# Fitting a nanobody to a tetratricopeptide repeat protein

The surface this nanobody covers is made of helices and their adjoining loops, where leucine and valine side chains lie among polar and charged ones. It belongs to a tetratricopeptide repeat protein from Oscillatoriophycideae.

Target sequence: MAACNNAETLAPNDLNIKDSRGLVRALTGDNKGAIEDFQAFIQGTNNREAEERRQSWINDLENNQNPFTSEELDKLKKESESN

Starting nanobody: QVQLVESGGGLVQPGGSLRLSCAASGSSPGIFGRGWYRQAPGKQRELVAHIFVNGYTNYADSVKGRFTISRDNAKNTVYLQMNSLKPEDTAVYYCNEISFSVRYGYVDIYIGEDSWGQGTQVTVSS

Predicted starting complex, target first:
């Protein structure tokens, strides 16, 4: 949380920070904050697949369903490794 | 550093039940969740269940409906209730933390640490 918030203060790339902070918020129980961050990501991205994925996460969180299945976590891990 | 101690394993008949405990002690910067893993002889370690700090749970397909992961925050302990046990559930069961690392603009996800404890043996045998 602290590192993610500090990076937002110092960084120009707001969308990646919103996306990462949204994920951390969802996993730590701040569903409202997570939804706000994912919505901000959706508004700023031109990537339709990324938009649909975050909208799917938002829908799950709003319906008290867990968007972070084993498959979803594996995808996120692989994506972080490709950086 | 956090220390995780697994307990509650044993020998049971098929169809039996066991409750495993994962007690945490020591200092930690933060815990996003804990998971149970298992390793049968000659096989790779595999996920059994996760419980996240927000209460979400996740289960391997092979244990859904039979195993339940739960948490007691007052005791800093995570449990695995194992019902309807089968011989294929025979394994050493391990507990570990779920960790995330955030780099500027990127999230790295680690499930488990590089350091694993002794585990607790579960043997399902007639």
């Amino acid at each position: 949380m602290a590192a993610c918030n500090n990076a937002e203060t110092l960084a120009p790339n707001d969308l990646n920070i919103k996306d990462s902070r949204g994920l951390v918020r969802a996993l730590t129980g701040d569903n409202k904050g997570a939804i706000e961050d994912f919505q901000a990501f959706i508004q700023g991205t031109n990537n339709r697949e990324a938009e649909e994925r975050r909208q799917s996460w938002i829908n799950d969180l709003e319906n008290n369903q867990n968007p972070f299945t084993s498959e979803e976590l594996d995808k996120l891990k692989k994506e972080s490794e490709s950086n | 550093q956090v220390q995780l101690v697994e307990s509650g394993g044993g020998l049971v008949q098929p169809g039996g039940s066991l409750r495993l405990s994962c007690a945490a002690s020591g200092s930690s910067p933060g815990i996003f969740g804990r998971g149970w893993y298992r390793q049968a002889p000659g096989k790779q370690r595999e996920l059994v269940a996760h419980i996240f700090v927000n209460g979400y749970t996740n289960y391997a397909d092979s244990v859904k409906g039979r195993f339940t992961i739960s948490r007691d925050n007052a005791k800093n302990t995570v449990y695995l209730q194992m019902n309807s046990l089968k011989p294929e559930d025979t394994a050493v069961y391990y507990c570990n933390e779920i960790s995330f690392s955030v780099r500027y603009g990127y999230v790295d996800i680690y499930i488990g640490e590089d350091s694993w404890g002794q585990g607790t043996q579960v043997t399902v045998s007639s």

None of these binders has been made or assayed; their structures and binding effects are predictions. Each round compares one binder substitution with the working design, the best so far. Numbering is sequential along each chain and follows no antibody scheme.

## 1. What does phenylalanine 100 to tyrosine do?

Predicted binding is stronger, and the substitution is kept. The starting nanobody cannot be placed reliably on the target, whereas Tyr100, in CDR3, now rests against target Val24. Tyrosine keeps the ring and adds a hydroxyl, though no hydrogen bond appears to explain the gain.

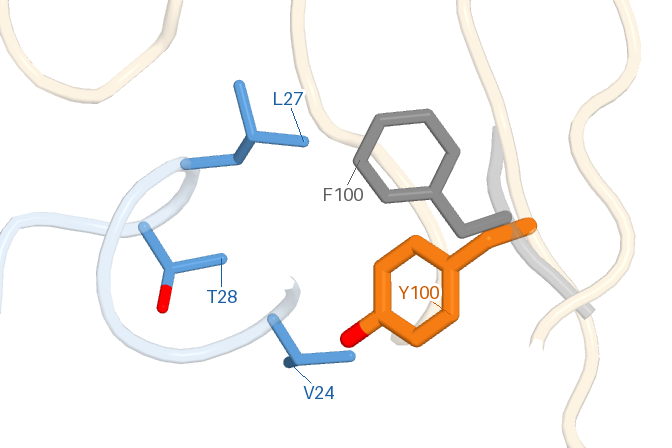
Phenylalanine 100 (gray) to tyrosine (orange), with target Val24, Leu27 and Thr28 (blue). Throughout, dashed lines are the polar contacts of just the one model drawn; the text goes by what most predictions agree on, which may be fewer bonds.

## 2. How does tyrosine 56 to phenylalanine fare?

It comes out ahead in the prediction and joins the working design. This CDR2 residue gives up a hydrogen bond to the target's Gln65 backbone, but its packing extends from target Gln65 and Asn66 to Asn64. Binder Phe32 also gains contact with target Leu73. The added packing may outweigh the lost bond.

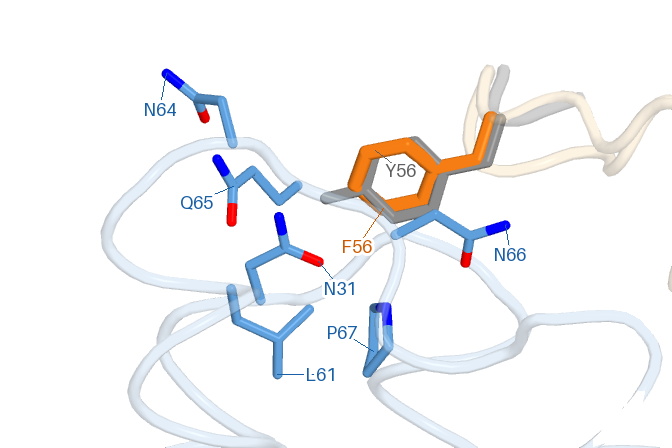
Tyrosine 56 to phenylalanine, with target Asn64, Gln65 and Asn66.

## 3. What follows from asparagine 54 to glycine?

Predicted binding is weaker, so Asn54 stays. In CDR2, it hydrogen-bonds to the target's Ala26 backbone and lies against Leu27, while glycine only grazes target Leu27, Thr28 and Gly29. Binder Phe56 gains target Leu61, but binder Phe32 loses target Leu73.

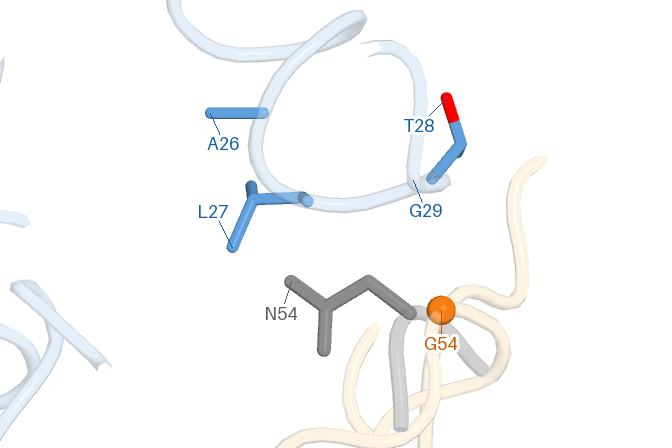
Asparagine 54 to glycine, with target Ala26 through Gly29.

## 4. What happens with asparagine 58 to phenylalanine?

This is expected to reduce affinity sharply. Asn58, in CDR2, hydrogen-bonds to the target's Asn66 and Phe68 backbone and touches its Thr69. With phenylalanine, the model finds no dependable binding arrangement, plausibly because the bulky ring can make neither bond.

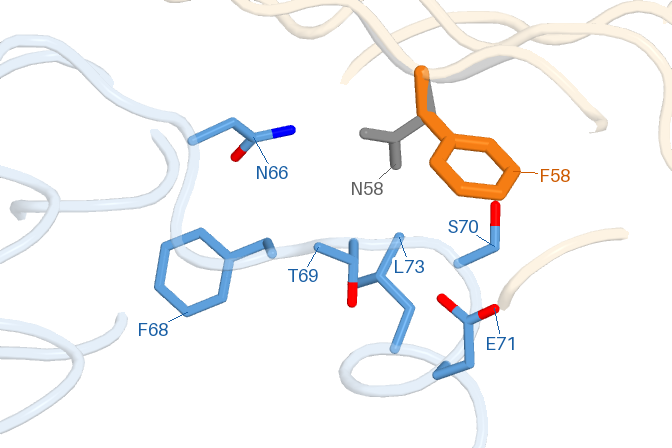
Asparagine 58 to phenylalanine, overlaid on the earlier pose, with target Asn66, Phe68 and Thr69.

## 5. How does tyrosine 104 to isoleucine compare?

The variant falls far behind in the prediction. Neither side chain holds a steady contact with the target from this CDR3 position, so the contacts do not explain the loss.

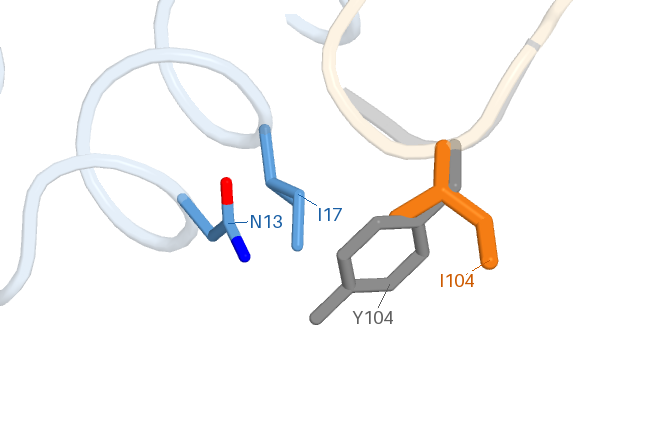
Tyrosine 104 to isoleucine, with target Asn13 and Ile17.

## 6. What does phenylalanine 32 to glycine do?

Predicted binding is much weaker. Phe32, in CDR1, spans target Leu27 and Leu73, nonpolar residues on separate helices. Glycine has no side chain to bridge them, which may be why the binder's placement becomes uncertain.

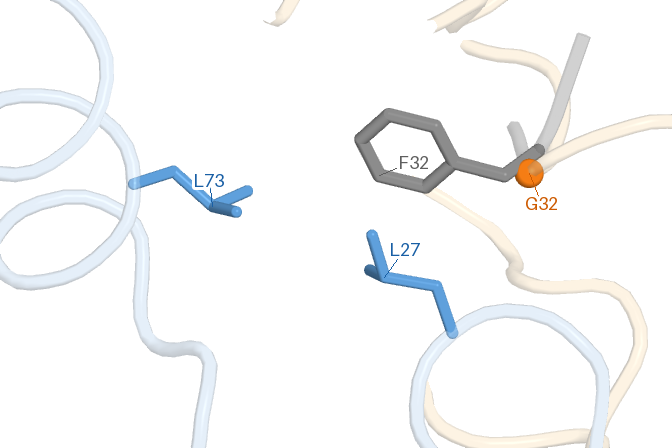
Phenylalanine 32 to glycine, with target Leu27 and Leu73.

## 7. Where does phenylalanine 52 to isoleucine lead?

A large drop in affinity is expected. Phe52, in CDR2, leans on target Leu73, and the isoleucine variant cannot be docked with confidence. Isoleucine is also hydrophobic, so the ring's size or flat shape probably matters.

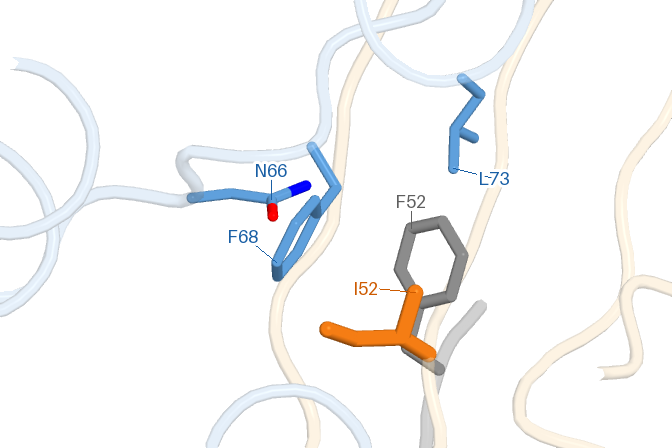
Phenylalanine 52 to isoleucine, with target Asn66, Phe68 and Leu73.

## 8. What about phenylalanine 56 to lysine?

It comes out far behind in the prediction. Phe56 lies along target Asn64, Gln65 and Asn66, while lysine leaves the complex poorly defined. Although this target loop is polar, it seems to suit a broad ring better than a flexible, charged chain.

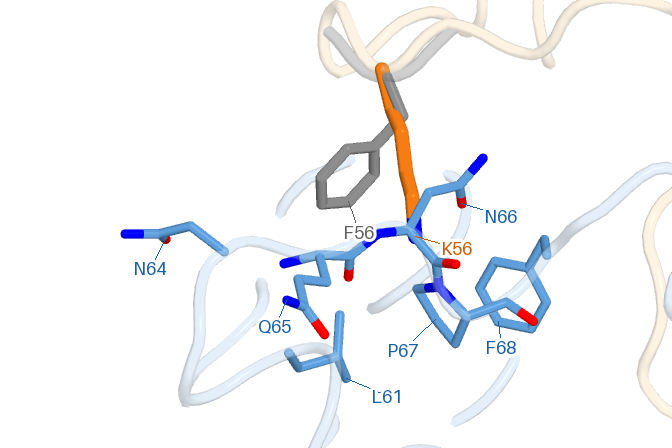
Phenylalanine 56 to lysine, overlaid on the earlier pose, with target Asn64, Gln65 and Asn66.

## 9. How does tyrosine 106 to arginine fare?

The substitution is expected to reduce affinity. The backbone of Tyr106, in CDR3, hydrogen-bonds to target Ser20, whereas arginine meets target Asn83 instead. Binder Ile109 gains packing with target Leu76 and a backbone hydrogen bond to target Ser80, apparently too little to compensate.

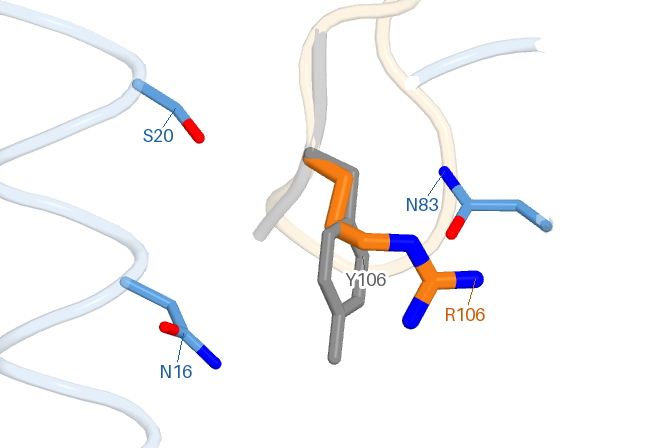
Tyrosine 106 to arginine, with target Asn16, Ser20 and Asn83.

## 10. What follows from asparagine 58 to histidine?

Predicted binding is far weaker. Histidine sits against target Thr69 and Ser70 but makes neither of asparagine's bonds to target Asn66 and Phe68. Together with round 4, this suggests that the site needs the small amide's geometry, which even a polar ring does not reproduce.

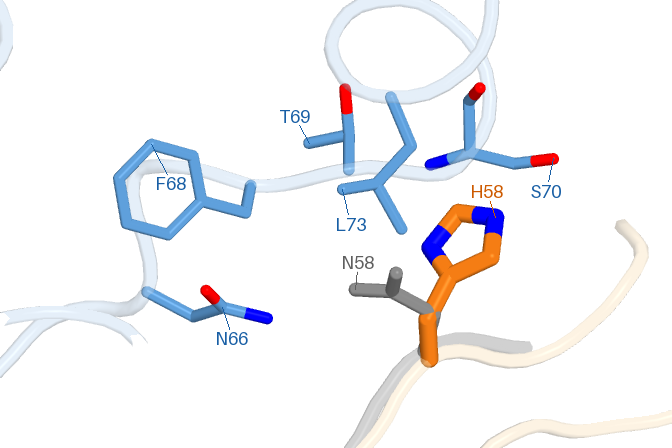
Asparagine 58 to histidine, with target Asn66, Phe68, Thr69 and Ser70.

## 11. What happens with isoleucine 98 to leucine?

This is expected to enhance affinity, and Leu98 enters the working design. Neither residue touches the target steadily, so direct contacts offer no explanation. The different branching might alter how CDR3 settles against the rest of the nanobody.

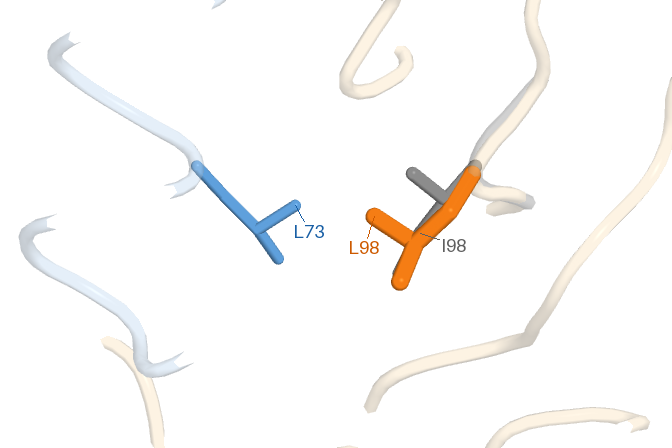
Isoleucine 98 to leucine, with target Leu73.

## 12. How does phenylalanine 32 to valine compare?

The prediction puts it far behind. Valine keeps target Leu27 but appears too short to reach target Leu73 as well. The losses extend into CDR3: binder Tyr100 leaves target Thr28, and binder Ile109 and Ile111 both leave target Lys77.

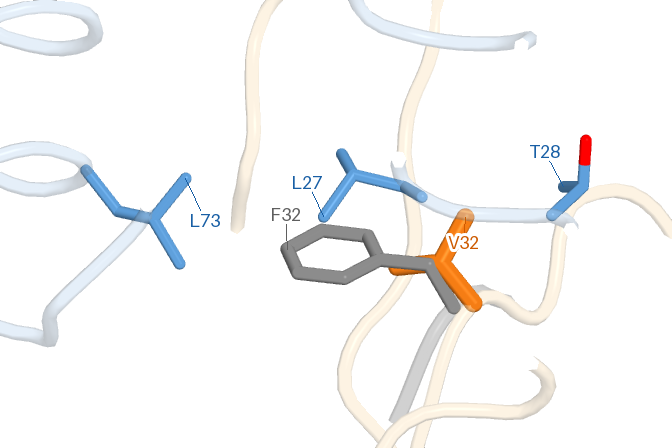
Phenylalanine 32 to valine, with target Leu27, Thr28 and Leu73.

## 13. What does phenylalanine 52 to methionine do?

Much weaker binding is predicted. Phe52 contacts target Leu73, but methionine yields no trustworthy model of the complex. A flexible nonpolar chain falls short as branched isoleucine does, strengthening the case for an aromatic ring.

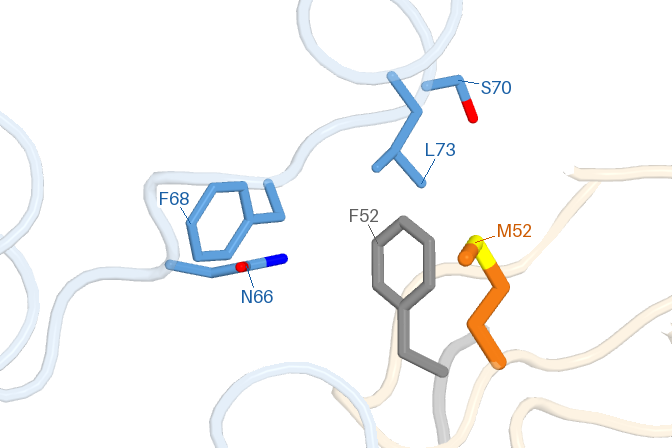
Phenylalanine 52 to methionine, with target Phe68, Ser70 and Leu73.

## 14. Where does arginine 103 to glycine lead?

Predicted binding is about the same, and Arg103 stays. This CDR3 arginine only brushes target Ser80 and Asn83, so there may be little to lose when glycine makes no lasting contact. Binder Val107 gains target Val24 while binder Ile109 loses target Lys77.

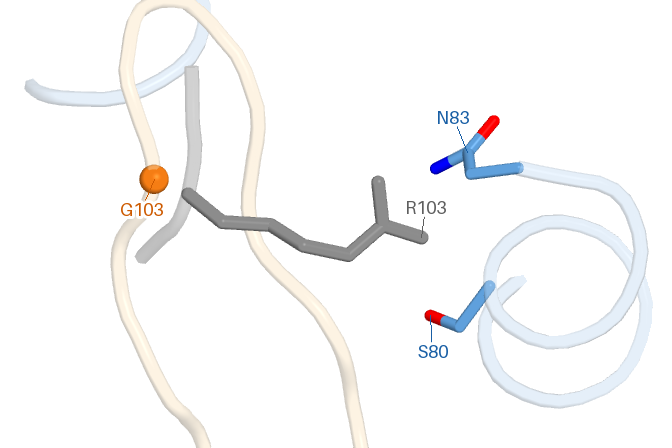
Arginine 103 to glycine, with target Ser80 and Asn83.

## 15. What about isoleucine 109 to leucine?

The two come out roughly level in the prediction, so Ile109 remains. From CDR3 it touches target Leu76 and Lys77, of which leucine keeps only Leu76. Binder Phe32 also loses target Leu73, and binder Asp108 loses target Ser80. The contacts do not show why these losses cost so little.

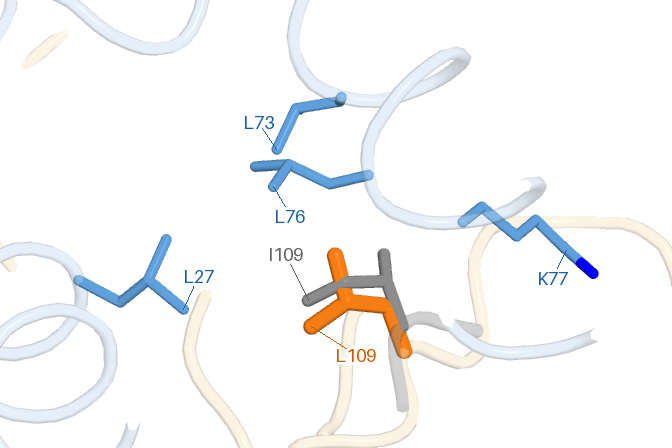
Isoleucine 109 to leucine, with target Leu73, Leu76 and Lys77.

## 16. How does isoleucine 109 to valine fare?

Expected affinity is essentially unchanged, and the working design stands. Valine keeps target Leu76, loses target Lys77 and adds a backbone hydrogen bond to target Ser80, while binder Asn54 stops packing against target Leu27. The gain and losses may balance.

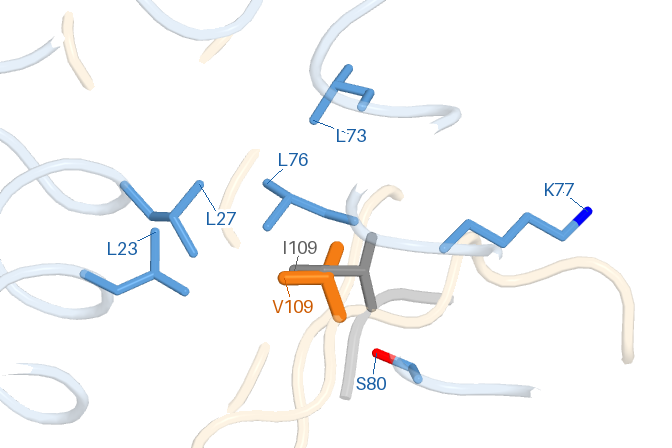
Isoleucine 109 to valine, with target Leu76, Lys77 and Ser80.

## 17. What does asparagine 54 to glycine do alongside Leu98?

Predicted binding is stronger, and Gly54 is kept. Glycine again gives up the bond to target Ala26 and the packing against target Leu27, only skimming target Thr28 and Gly29. Binder Phe52, Phe56 and Val107 gain target Phe68, Leu61 and Val24, respectively. Binder Tyr100 loses target Thr28, and binder Tyr106 loses its bond to target Ser20.

Unlike in round 3, binder Phe32 holds on to target Leu73. Leu98 is the only sequence difference between the two rounds, suggesting that it changes how the interface accommodates glycine.

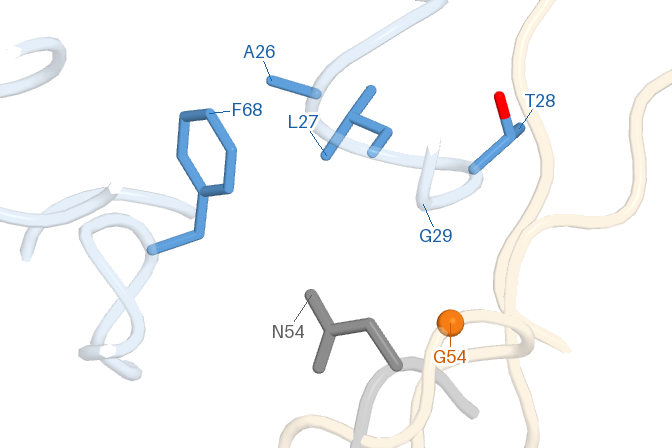
Asparagine 54 to glycine, with target Ala26 through Gly29 and Phe68.

## 18. What follows from phenylalanine 32 to isoleucine?

It comes out behind in the prediction, so Phe32 stays. The bridge between target Leu27 and Leu73 gives way to glancing contact with target Leu27 and Thr28. Binder Phe52, Phe56 and Ile109 lose target Phe68, Asn64 and Lys77, respectively, and binder Asp61 nears the similarly charged target Glu71. A new backbone hydrogen bond between binder Gly54 and target Leu27, plus contact between binder Tyr106 and target Asn16, seems insufficient to offset this.

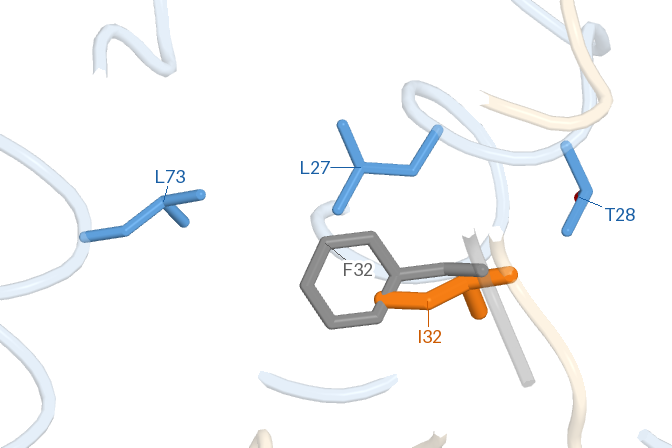
Phenylalanine 32 to isoleucine, with target Leu27, Thr28 and Leu73.

## What this target wants from a binder

The best design comes from round 17, with predicted binding far stronger than at the start and a confidently modelled interface. It carries asparagine 54 to glycine, tyrosine 56 to phenylalanine, isoleucine 98 to leucine and phenylalanine 100 to tyrosine.

Final nanobody: QVQLVESGGGLVQPGGSLRLSCAASGSSPGIFGRGWYRQAPGKQRELVAHIFVGGFTNYADSVKGRFTISRDNAKNTVYLQMNSLKPEDTAVYYCNELSYSVRYGYVDIYIGEDSWGQGTQVTVSS

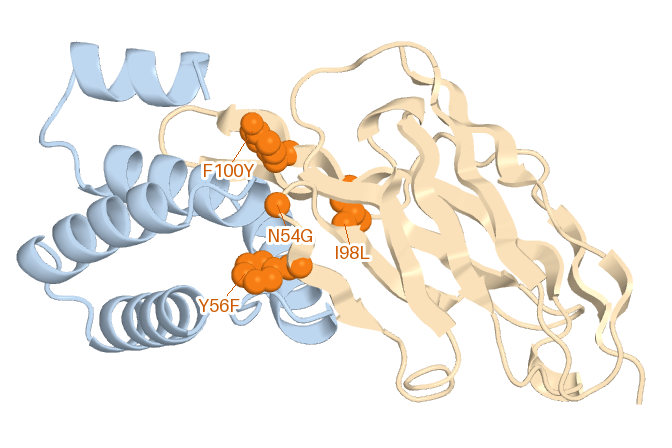
The final complex, with the target pale blue, the binder pale orange and the substituted side chains as orange spheres.

The predictions favor phenylalanine at three binder positions: 32 across target Leu27 and Leu73, 52 against target Phe68, and 56 along target Leu61 and Asn64 through Asn66. Beside these rings, they favor Asn58 for its hydrogen bonds to the target's Asn66 and Phe68 backbone.

In the modelled CDR3, Tyr100 and Val107 cover target Val24, and the Gly105 backbone bonds to target Ser20. Binder Ile109, Ile111 and Glu113 gather around target Lys77, with the glutamate forming a salt bridge. Of these, only positions 100 and 109 are varied here, and 109 accepts isoleucine, leucine or valine about equally. Leucine is favored at binder position 98, and glycine at 54 comes out ahead only in its company.

The predictions argue against non-aromatic residues at binder positions 32, 52 and 56, rings at 58, and arginine at 106. They also disfavor isoleucine at 104, a reminder that a residue without steady target contacts is not necessarily free to change.